# Mutating a helical minibinder against a PIN family toxin

The binder covered a mostly helical surface of a putative toxin-antitoxin system toxin component, PIN family, from Bacteria candidate phyla. Two neighboring target helices offered a mix of hydrophobic and charged side chains, and a loop continued the surface at one end. The target sequence shown may be one domain of the protein.

Target: MLKIVIDTNVFVSATITEKGKPAQILKAWREKKLEVIISPEILKEIGQVVFRHKIKKISFWTEKERYQFIEDLARICILTSGSLQLKQAVKHTQDHKFLIAAIEGKADYVVTGDRHLRDLGAYKGIKIVSANEFLQILETKRRTR

Starting design, a 70-residue minibinder: MEPFFALLKRSSKEVSTDEEKVHLVFTNFATLKKLVKQTGADAEEMKKRFTEIVKENLGEKPEYAEIIAQ

Predicted starting complex, target first:
Amino acid sequence: MLKIVIDTNVFVSATITEKGKPAQILKAWREKKLEVIISPEILKEIGQVVFRHKIKKISFWTEKERYQFIEDLARICILTSGSLQLKQAVKHTQDHKFLIAAIEGKADYVVTGDRHLRDLGAYKGIKIVSANEFLQILETKRRTR
Amino acid sequence: MEPFFALLKRSSKEVSTDEEKVHLVFTNFATLKKLVKQTGADAEEMKKRFTEIVKENLGEKPEYAEIIAQ
């Protein structure tokens, strides 16, 4: 089963557009077709963003669904410590948490729209892809099985 | 567990509104529950420590107690 780290903004996008590519990734996760890796710092960031006032105004999720989502992430996801130290892998050190979680959890992919991470292409054998690219990978694996 | 509590303390300084504080407590308590299950740490001791850090850094509110009681 594929293990992935998901960029916080992909989670936010899933709360806004029900049929968008981010929402399809979360659906696959809920259907147990993939595993998601997080860390305490990633989960904190997701909570900050999901509850942000401007997201609340444009999201189709209810307040109850937002709280439930956070609880589901904590309960279901693979939680890594986030303690690994990285030396300047990317210019924006704020993005290191996704690479740290991916290494610690032995992820197959990091799914992100961030160009700085995407420009790496891969890091320590972990492929870095967009949400659209990841869904194409899932569809290809389903067809060739 | 020490990196988690350090992150909680640091994060508490980054929030200013009552709503942001409640969401921080909720999210971090969910994380704490998962960490306790994974590490086998004493659940009551960790809840006590979490409560103390919240009180010292965010204050006292019924909403925090409600979250921690769940």

Nothing was measured in a lab: a model predicted every structure and every effect described here.

The binder's second helix ran along the site. Its E19 formed a salt bridge with target K56, H23 and F26 lay against target Y67, T27 met target L43 and I70, and K34, L35 and Q38 reached target L79. From the first helix, binder L7, S11 and E14 gathered around target K44. Each trial mutated the parent sequence, meaning the best design up to that point.

## Trial 1: F26L

F26L was predicted to diminish binding sharply. In the binder's second helix, F26 had rested against target Y67, I70 and E71, and with leucine the model could no longer place the binder reliably. Leucine is hydrophobic too, but smaller and without a flat face, so this patch probably needed the breadth of an aromatic ring. The starting design remained the parent sequence.

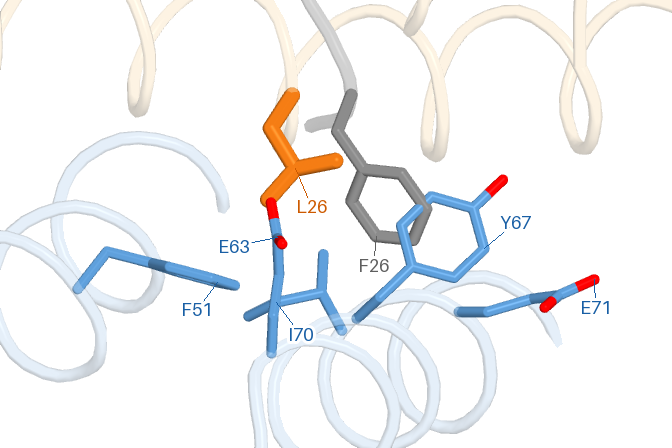
Binder F26L near target F51, E63, Y67, I70 and E71, with the old side chain in gray, the new one in orange and target residues in blue. Dashes in these pictures mark polar contacts in a single prediction; the text counts only contacts that most of the models share.

## Trial 2: A30V

With A30V, the design was more likely to bind, by the model. One helical turn beyond F26, the alanine had only grazed target A74. Valine reached target E71, and binder K34 gained a hydrogen bond to the backbone of target A74. The two extra methyl groups plausibly filled spare room between the helices. A30V entered the parent sequence.

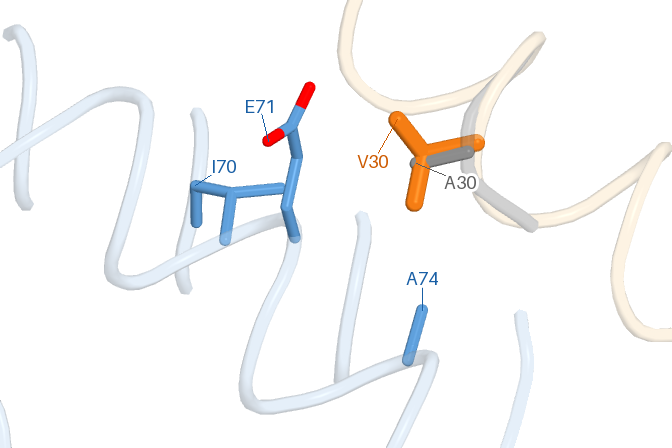
Binder A30V with target I70, E71 and A74.

## Trial 3: E14N and E19Q

Together, E14N and E19Q made the design far less likely to bind, by the model. Binder E14, in the first helix, had made a salt bridge with target K44 and a hydrogen bond with target Q48. Binder E19 had paired with target K56, though it also sat near the like charge of target E63.

The mutant gave no dependable binding arrangement. Neutral amides cannot form salt bridges, and that loss presumably outweighed any relief from repulsion, although the two mutations could not be judged separately. Both glutamates stayed.

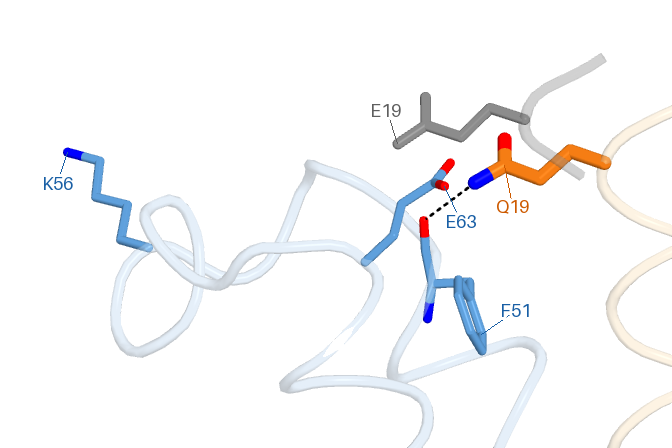
Binder E19Q with target F51, K56 and E63.

## Trial 4: F26Y

The model predicted that F26Y would diminish binding. Tyrosine kept the ring's contacts with target Y67, I70 and E71 and added a hydrogen bond to E71. Elsewhere, binder L24 came against target K44, while binder T27 lost touch with target I70.

The hydroxyl may have nudged the helix out of its close fit, or cost more to remove from water than its hydrogen bond repaid. The parent sequence kept phenylalanine.

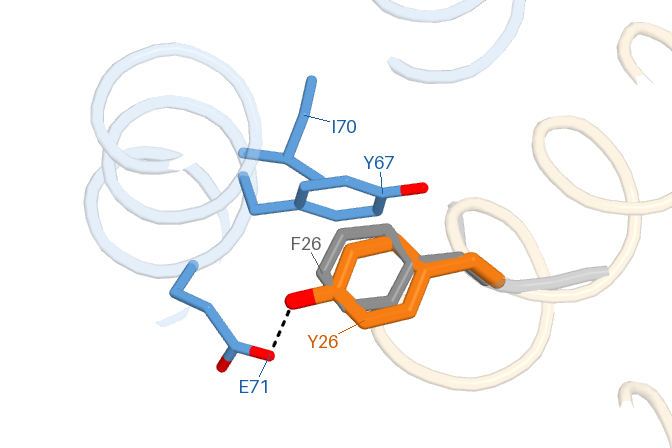
Binder F26Y with target Y67, I70 and E71.

## Trial 5: P3L and H23R

Pairing P3L with H23R was predicted to diminish binding greatly. Binder P3, early in the first helix, had only brushed target S83. Binder H23 had been much more involved, lying against target F51 and Y67 and hydrogen bonding to E63 and Y67.

The model found no convincing placement for the mutant. A long, flexible arginine might fit poorly where a compact ring had served both aromatic and polar neighbors, but a contribution from P3L could not be excluded. Neither mutation was retained.

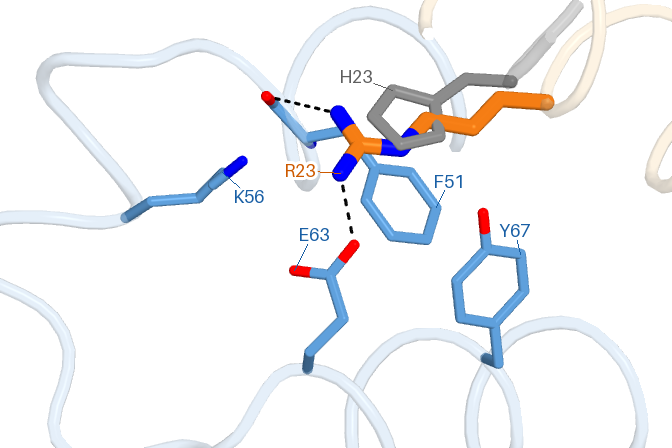
Binder H23R with target F51, K56, E63 and Y67.

## Trial 6: K34R and E60D

The combination of K34R and E60D was predicted to boost binding. Binder K34 had hydrogen bonded to the backbone of target A74 and R75, where a target helix gives way to the loop. Arginine kept both bonds, added one to the backbone of target C77 and stayed against L79. Binder L24 also gained contact with target K44.

Arginine's guanidinium group can donate hydrogen bonds in several directions, which suits the exposed carbonyls at a helix end. Binder position 60, in a loop, had no lasting target contact with either acid. K34R was thus the likelier cause, though it was not tested alone. Both mutations were carried forward.

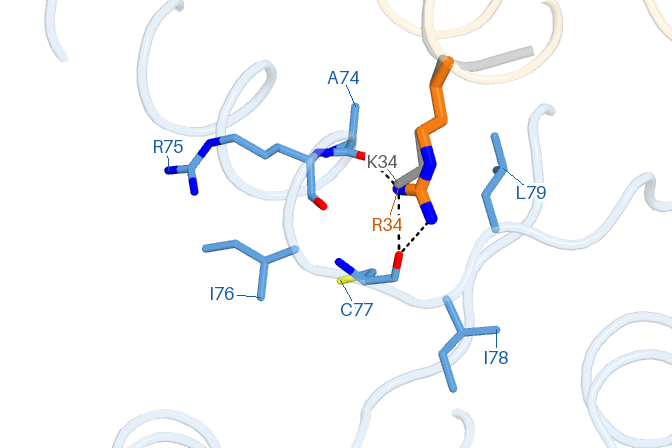
Binder K34R with target A74, R75, I76, C77, I78 and L79.

## Trial 7: L24R and R34M

By the model, the design carrying L24R and R34M was much less likely to bind. Binder L24 had leaned on target K44, and binder R34 had held the backbone of target A74, R75 and C77. No trustworthy complex emerged for the mutant.

Either mutation could have done harm. Arginine at 24 would bring positive charge toward a lysine, and methionine at 34 has no side-chain hydrogen bond donor. The parent sequence was unchanged.

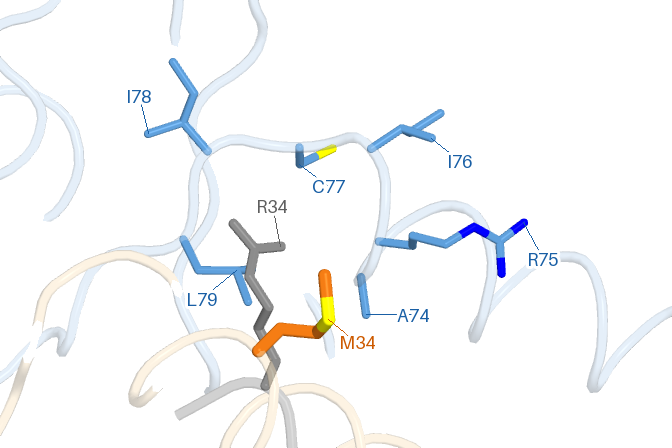
Binder R34M with target A74, R75, I76, C77, I78 and L79.

## Trial 8: Q38S

Q38S left the design less likely to bind, by the model. Near the end of the binder's second helix, glutamine had hydrogen bonded to the backbone of target L79. Serine made no persistent contact, apparently being too short to span the gap. Binder T31 picked up contact with target L43, but this did not offset the change, and Q38 stayed.

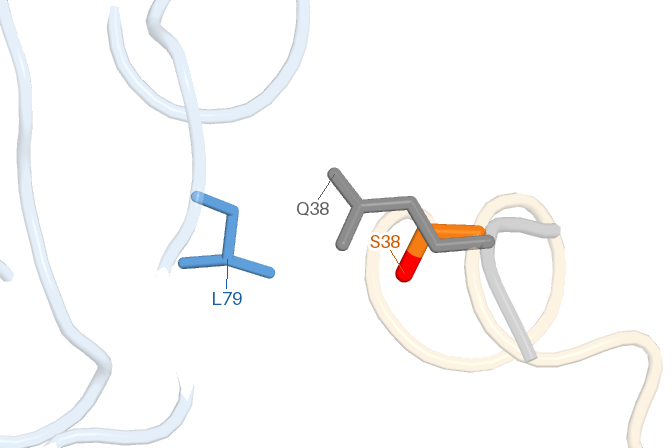
Binder Q38S with target L79.

## Trial 9: R34A

On its own, R34A was predicted to diminish binding. The arginine's hydrogen bonds to the backbone of target A74, R75 and C77 disappeared, and alanine only skimmed A74 and L79. Farther along the interface, binder H23 lost its hydrogen bond to target Y67.

This single mutation supported a real role for the arginine in the modelled complex, perhaps including steadying the whole helix. The drop was smaller than in trial 7, hinting that more than the loss of arginine had mattered there. R34 was kept.

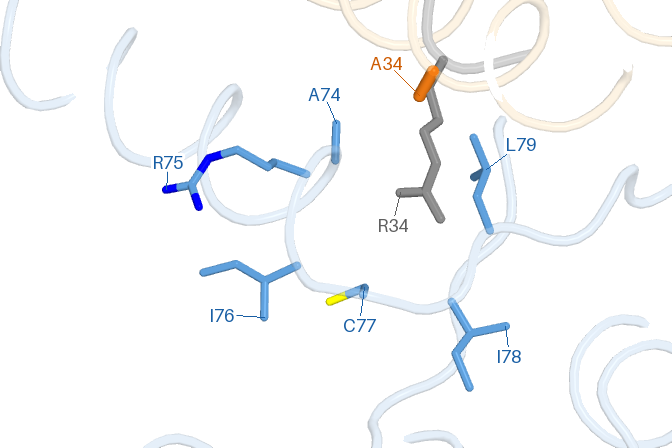
Binder R34A with target A74, R75, I76, C77, I78 and L79.

## Trial 10: H23N and T31I

H23N with T31I was predicted to diminish binding by a wide margin. At binder position 23, asparagine preserved the contact with target F51 and the hydrogen bond to Y67, but no longer lay against the Y67 side chain. At binder position 31, isoleucine kept threonine's contact with target P40 and added L43. Binder Q38 lost its hydrogen bond to the backbone of target L79.

The missing ring may have loosened one end of the helix, or the bulkier isoleucine may have lifted the other. The trial could not distinguish these explanations, and both mutations were dropped.

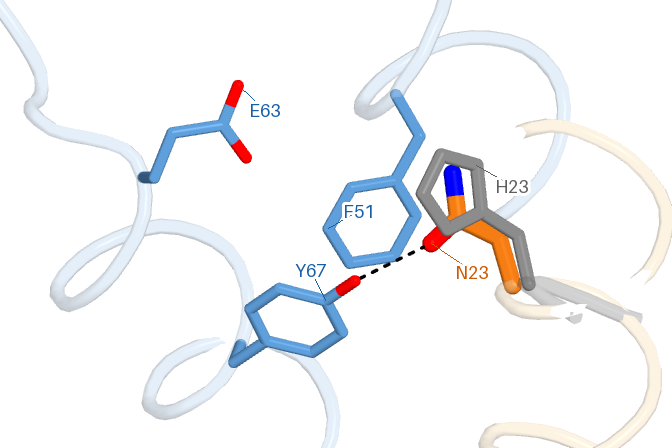
Binder H23N with target F51, E63 and Y67.

## Trial 11: L24F

The model rated the L24F design more likely to bind. Like leucine, phenylalanine at this position in the second helix lay against target K44, while binder S11 lost its hydrogen bond to that lysine. The contacts alone did not explain the gain. An aromatic face might cover lysine's hydrocarbon stem better or interact favorably with its charge. L24F joined the parent sequence.

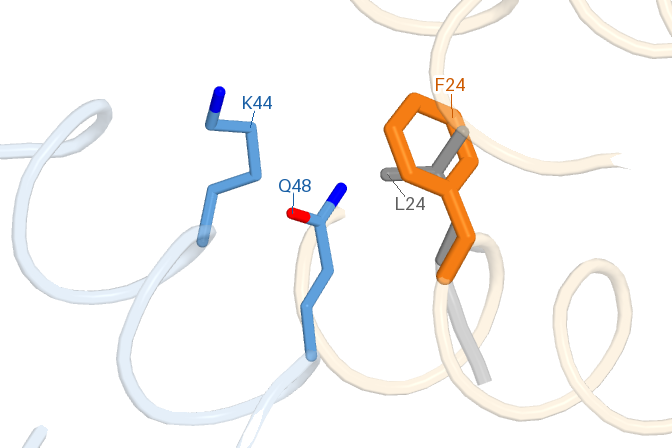
Binder L24F with target K44 and Q48.

## Trial 12: N28M and A41E

Introducing N28M and A41E was predicted to boost binding. Binder N28, a turn beyond F24, had hardly reached target K44, whereas methionine settled against it. Binder S11 regained its hydrogen bond to K44, and binder F4 drew back from target P40. Position 41, in a binder loop, made no consistent target contact before or after.

A flexible, nonpolar methionine plausibly helped enclose the lysine's stem, though an indirect effect of A41E remained possible. Both mutations passed into the parent sequence.

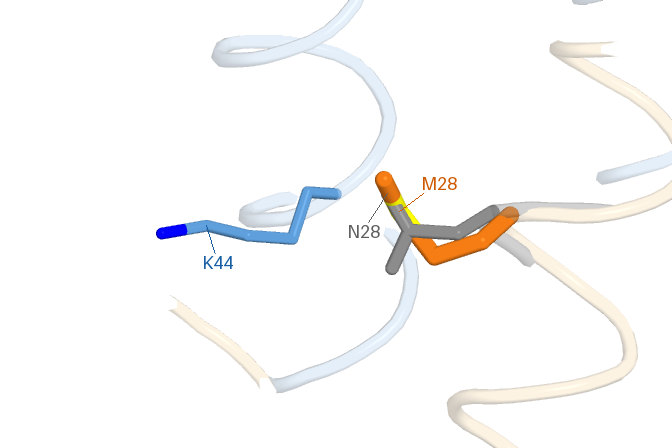
Binder N28M with target K44.

## Trial 13: F4M and L35Y

The F4M and L35Y double mutant was less likely to bind, by the model. In the binder's first helix, methionine at 4 made fuller contact with target P40 than phenylalanine had. In the second, L35 had nestled against target L79, which tyrosine scarcely reached.

The larger, more polar ring may have been unable to reproduce the fit between two leucines, although neither mutation was isolated. The pair was discarded.

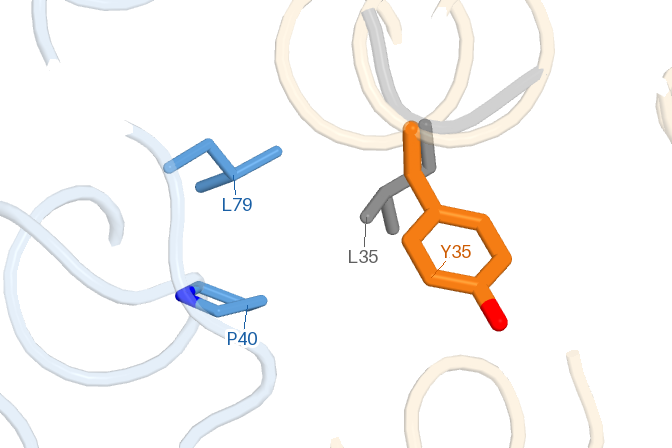
Binder L35Y with target P40 and L79.

## Trial 14: F4M and R34S

Combining F4M with R34S was predicted to diminish binding. This time methionine at binder position 4 only brushed target P40, as phenylalanine had. Serine at 34 still touched target A74 and hydrogen bonded to its backbone, but lost the arginine's bonds to R75 and C77 and its contact with L79. Binder V30 gained contact with target E71.

The result agreed with R34A in suggesting that a short side chain could not span this site, though F4M's share was unknown. The parent sequence stood.

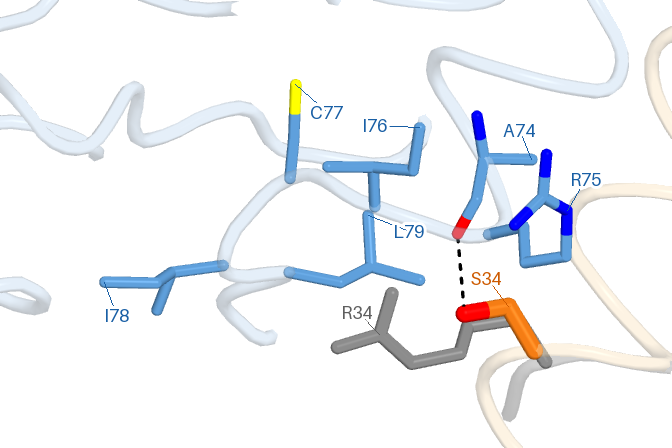
Binder R34S with target A74, R75, I76, C77, I78 and L79.

## Trial 15: M28H

M28H made binding less likely, by the model. Histidine still lay against target K44, as methionine had, but neighboring binder F24 lost its contact with that lysine. A rigid, polar ring may have shared the space less well than a pliable, nonpolar chain. M28 was retained.

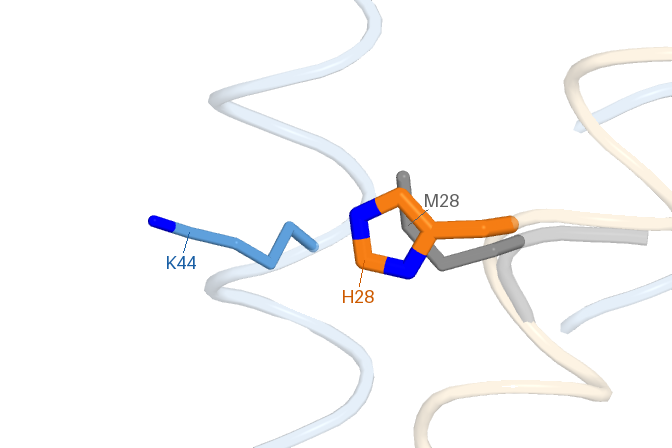
Binder M28H with target K44.

## Trial 16: T27M and V30W

T27M and V30W together were predicted to diminish binding steeply. Binder T27 had sat against target L43 and I70, whereas methionine met K44 and G47 instead. Binder V30, which lay against target A74 in the parent sequence, became a tryptophan against E71. Binder L7 gained contact with target K44, but F24 lost its own, and R34 no longer rested against target A74.

Both positions faced the middle of the site, so the added bulk probably displaced the helix. Which mutation mattered more was unresolved, and neither was kept.

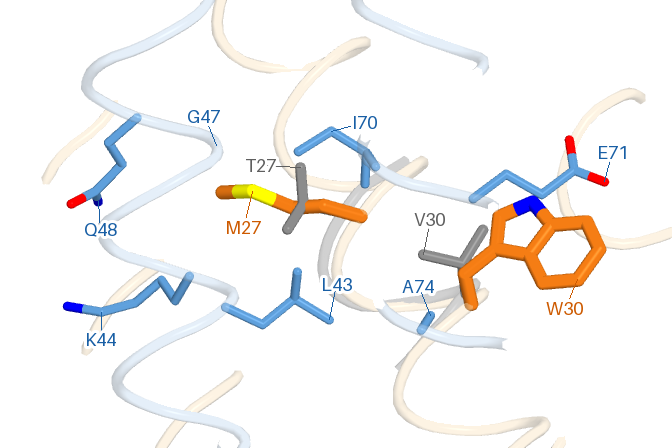
Binder T27M and V30W with target L43, K44, G47, Q48, I70, E71 and A74.

## The final design

The best design came from trial 12 and carried L24F, N28M, A30V, K34R, A41E and E60D. By the model, it was far more likely to bind than the starting design, and its interface was predicted with confidence.

Final sequence: MEPFFALLKRSSKEVSTDEEKVHFVFTMFVTLKRLVKQTGEDAEEMKKRFTEIVKENLGDKPEYAEIIAQ

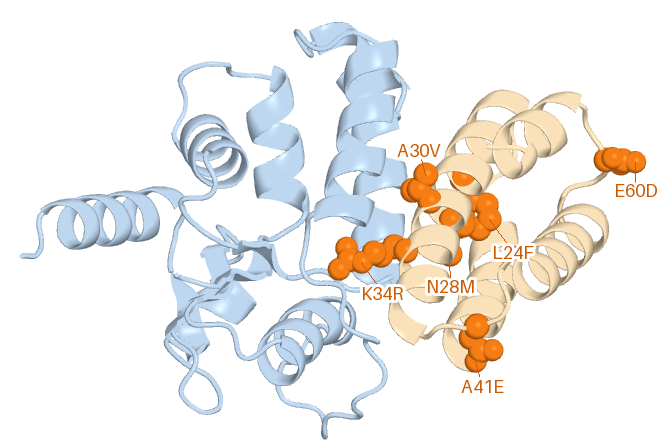
The whole final complex, with the target in pale blue, the binder in pale orange and side chains that differ from the start as orange spheres.

## What this target wants from a binder

The predictions favored a closely fitted helix with phenylalanine at binder position 26, against target Y67, I70 and E71, and compact side chains beside it: T27, V30 and T31. At one end, they favored keeping binder H23 against target F51 and Y67 and acidic E19 opposite target K56. At the other, they favored long hydrogen bond donors, R34 and Q38, reaching the target backbone between A74 and L79, with binder L35 against L79. Around target K44, the preferred designs combined nonpolar F24 and M28 with polar S11 and acidic E14.

The predictions argued against leucine or tyrosine at 26, short side chains at 34 or 38, and histidine at 28. Less certainly, because the mutations came in pairs, they disfavored neutralizing 14 and 19, replacing H23, putting positive charge at 24, and adding bulk at 27, 30, 31 or 35 beyond that of the final design.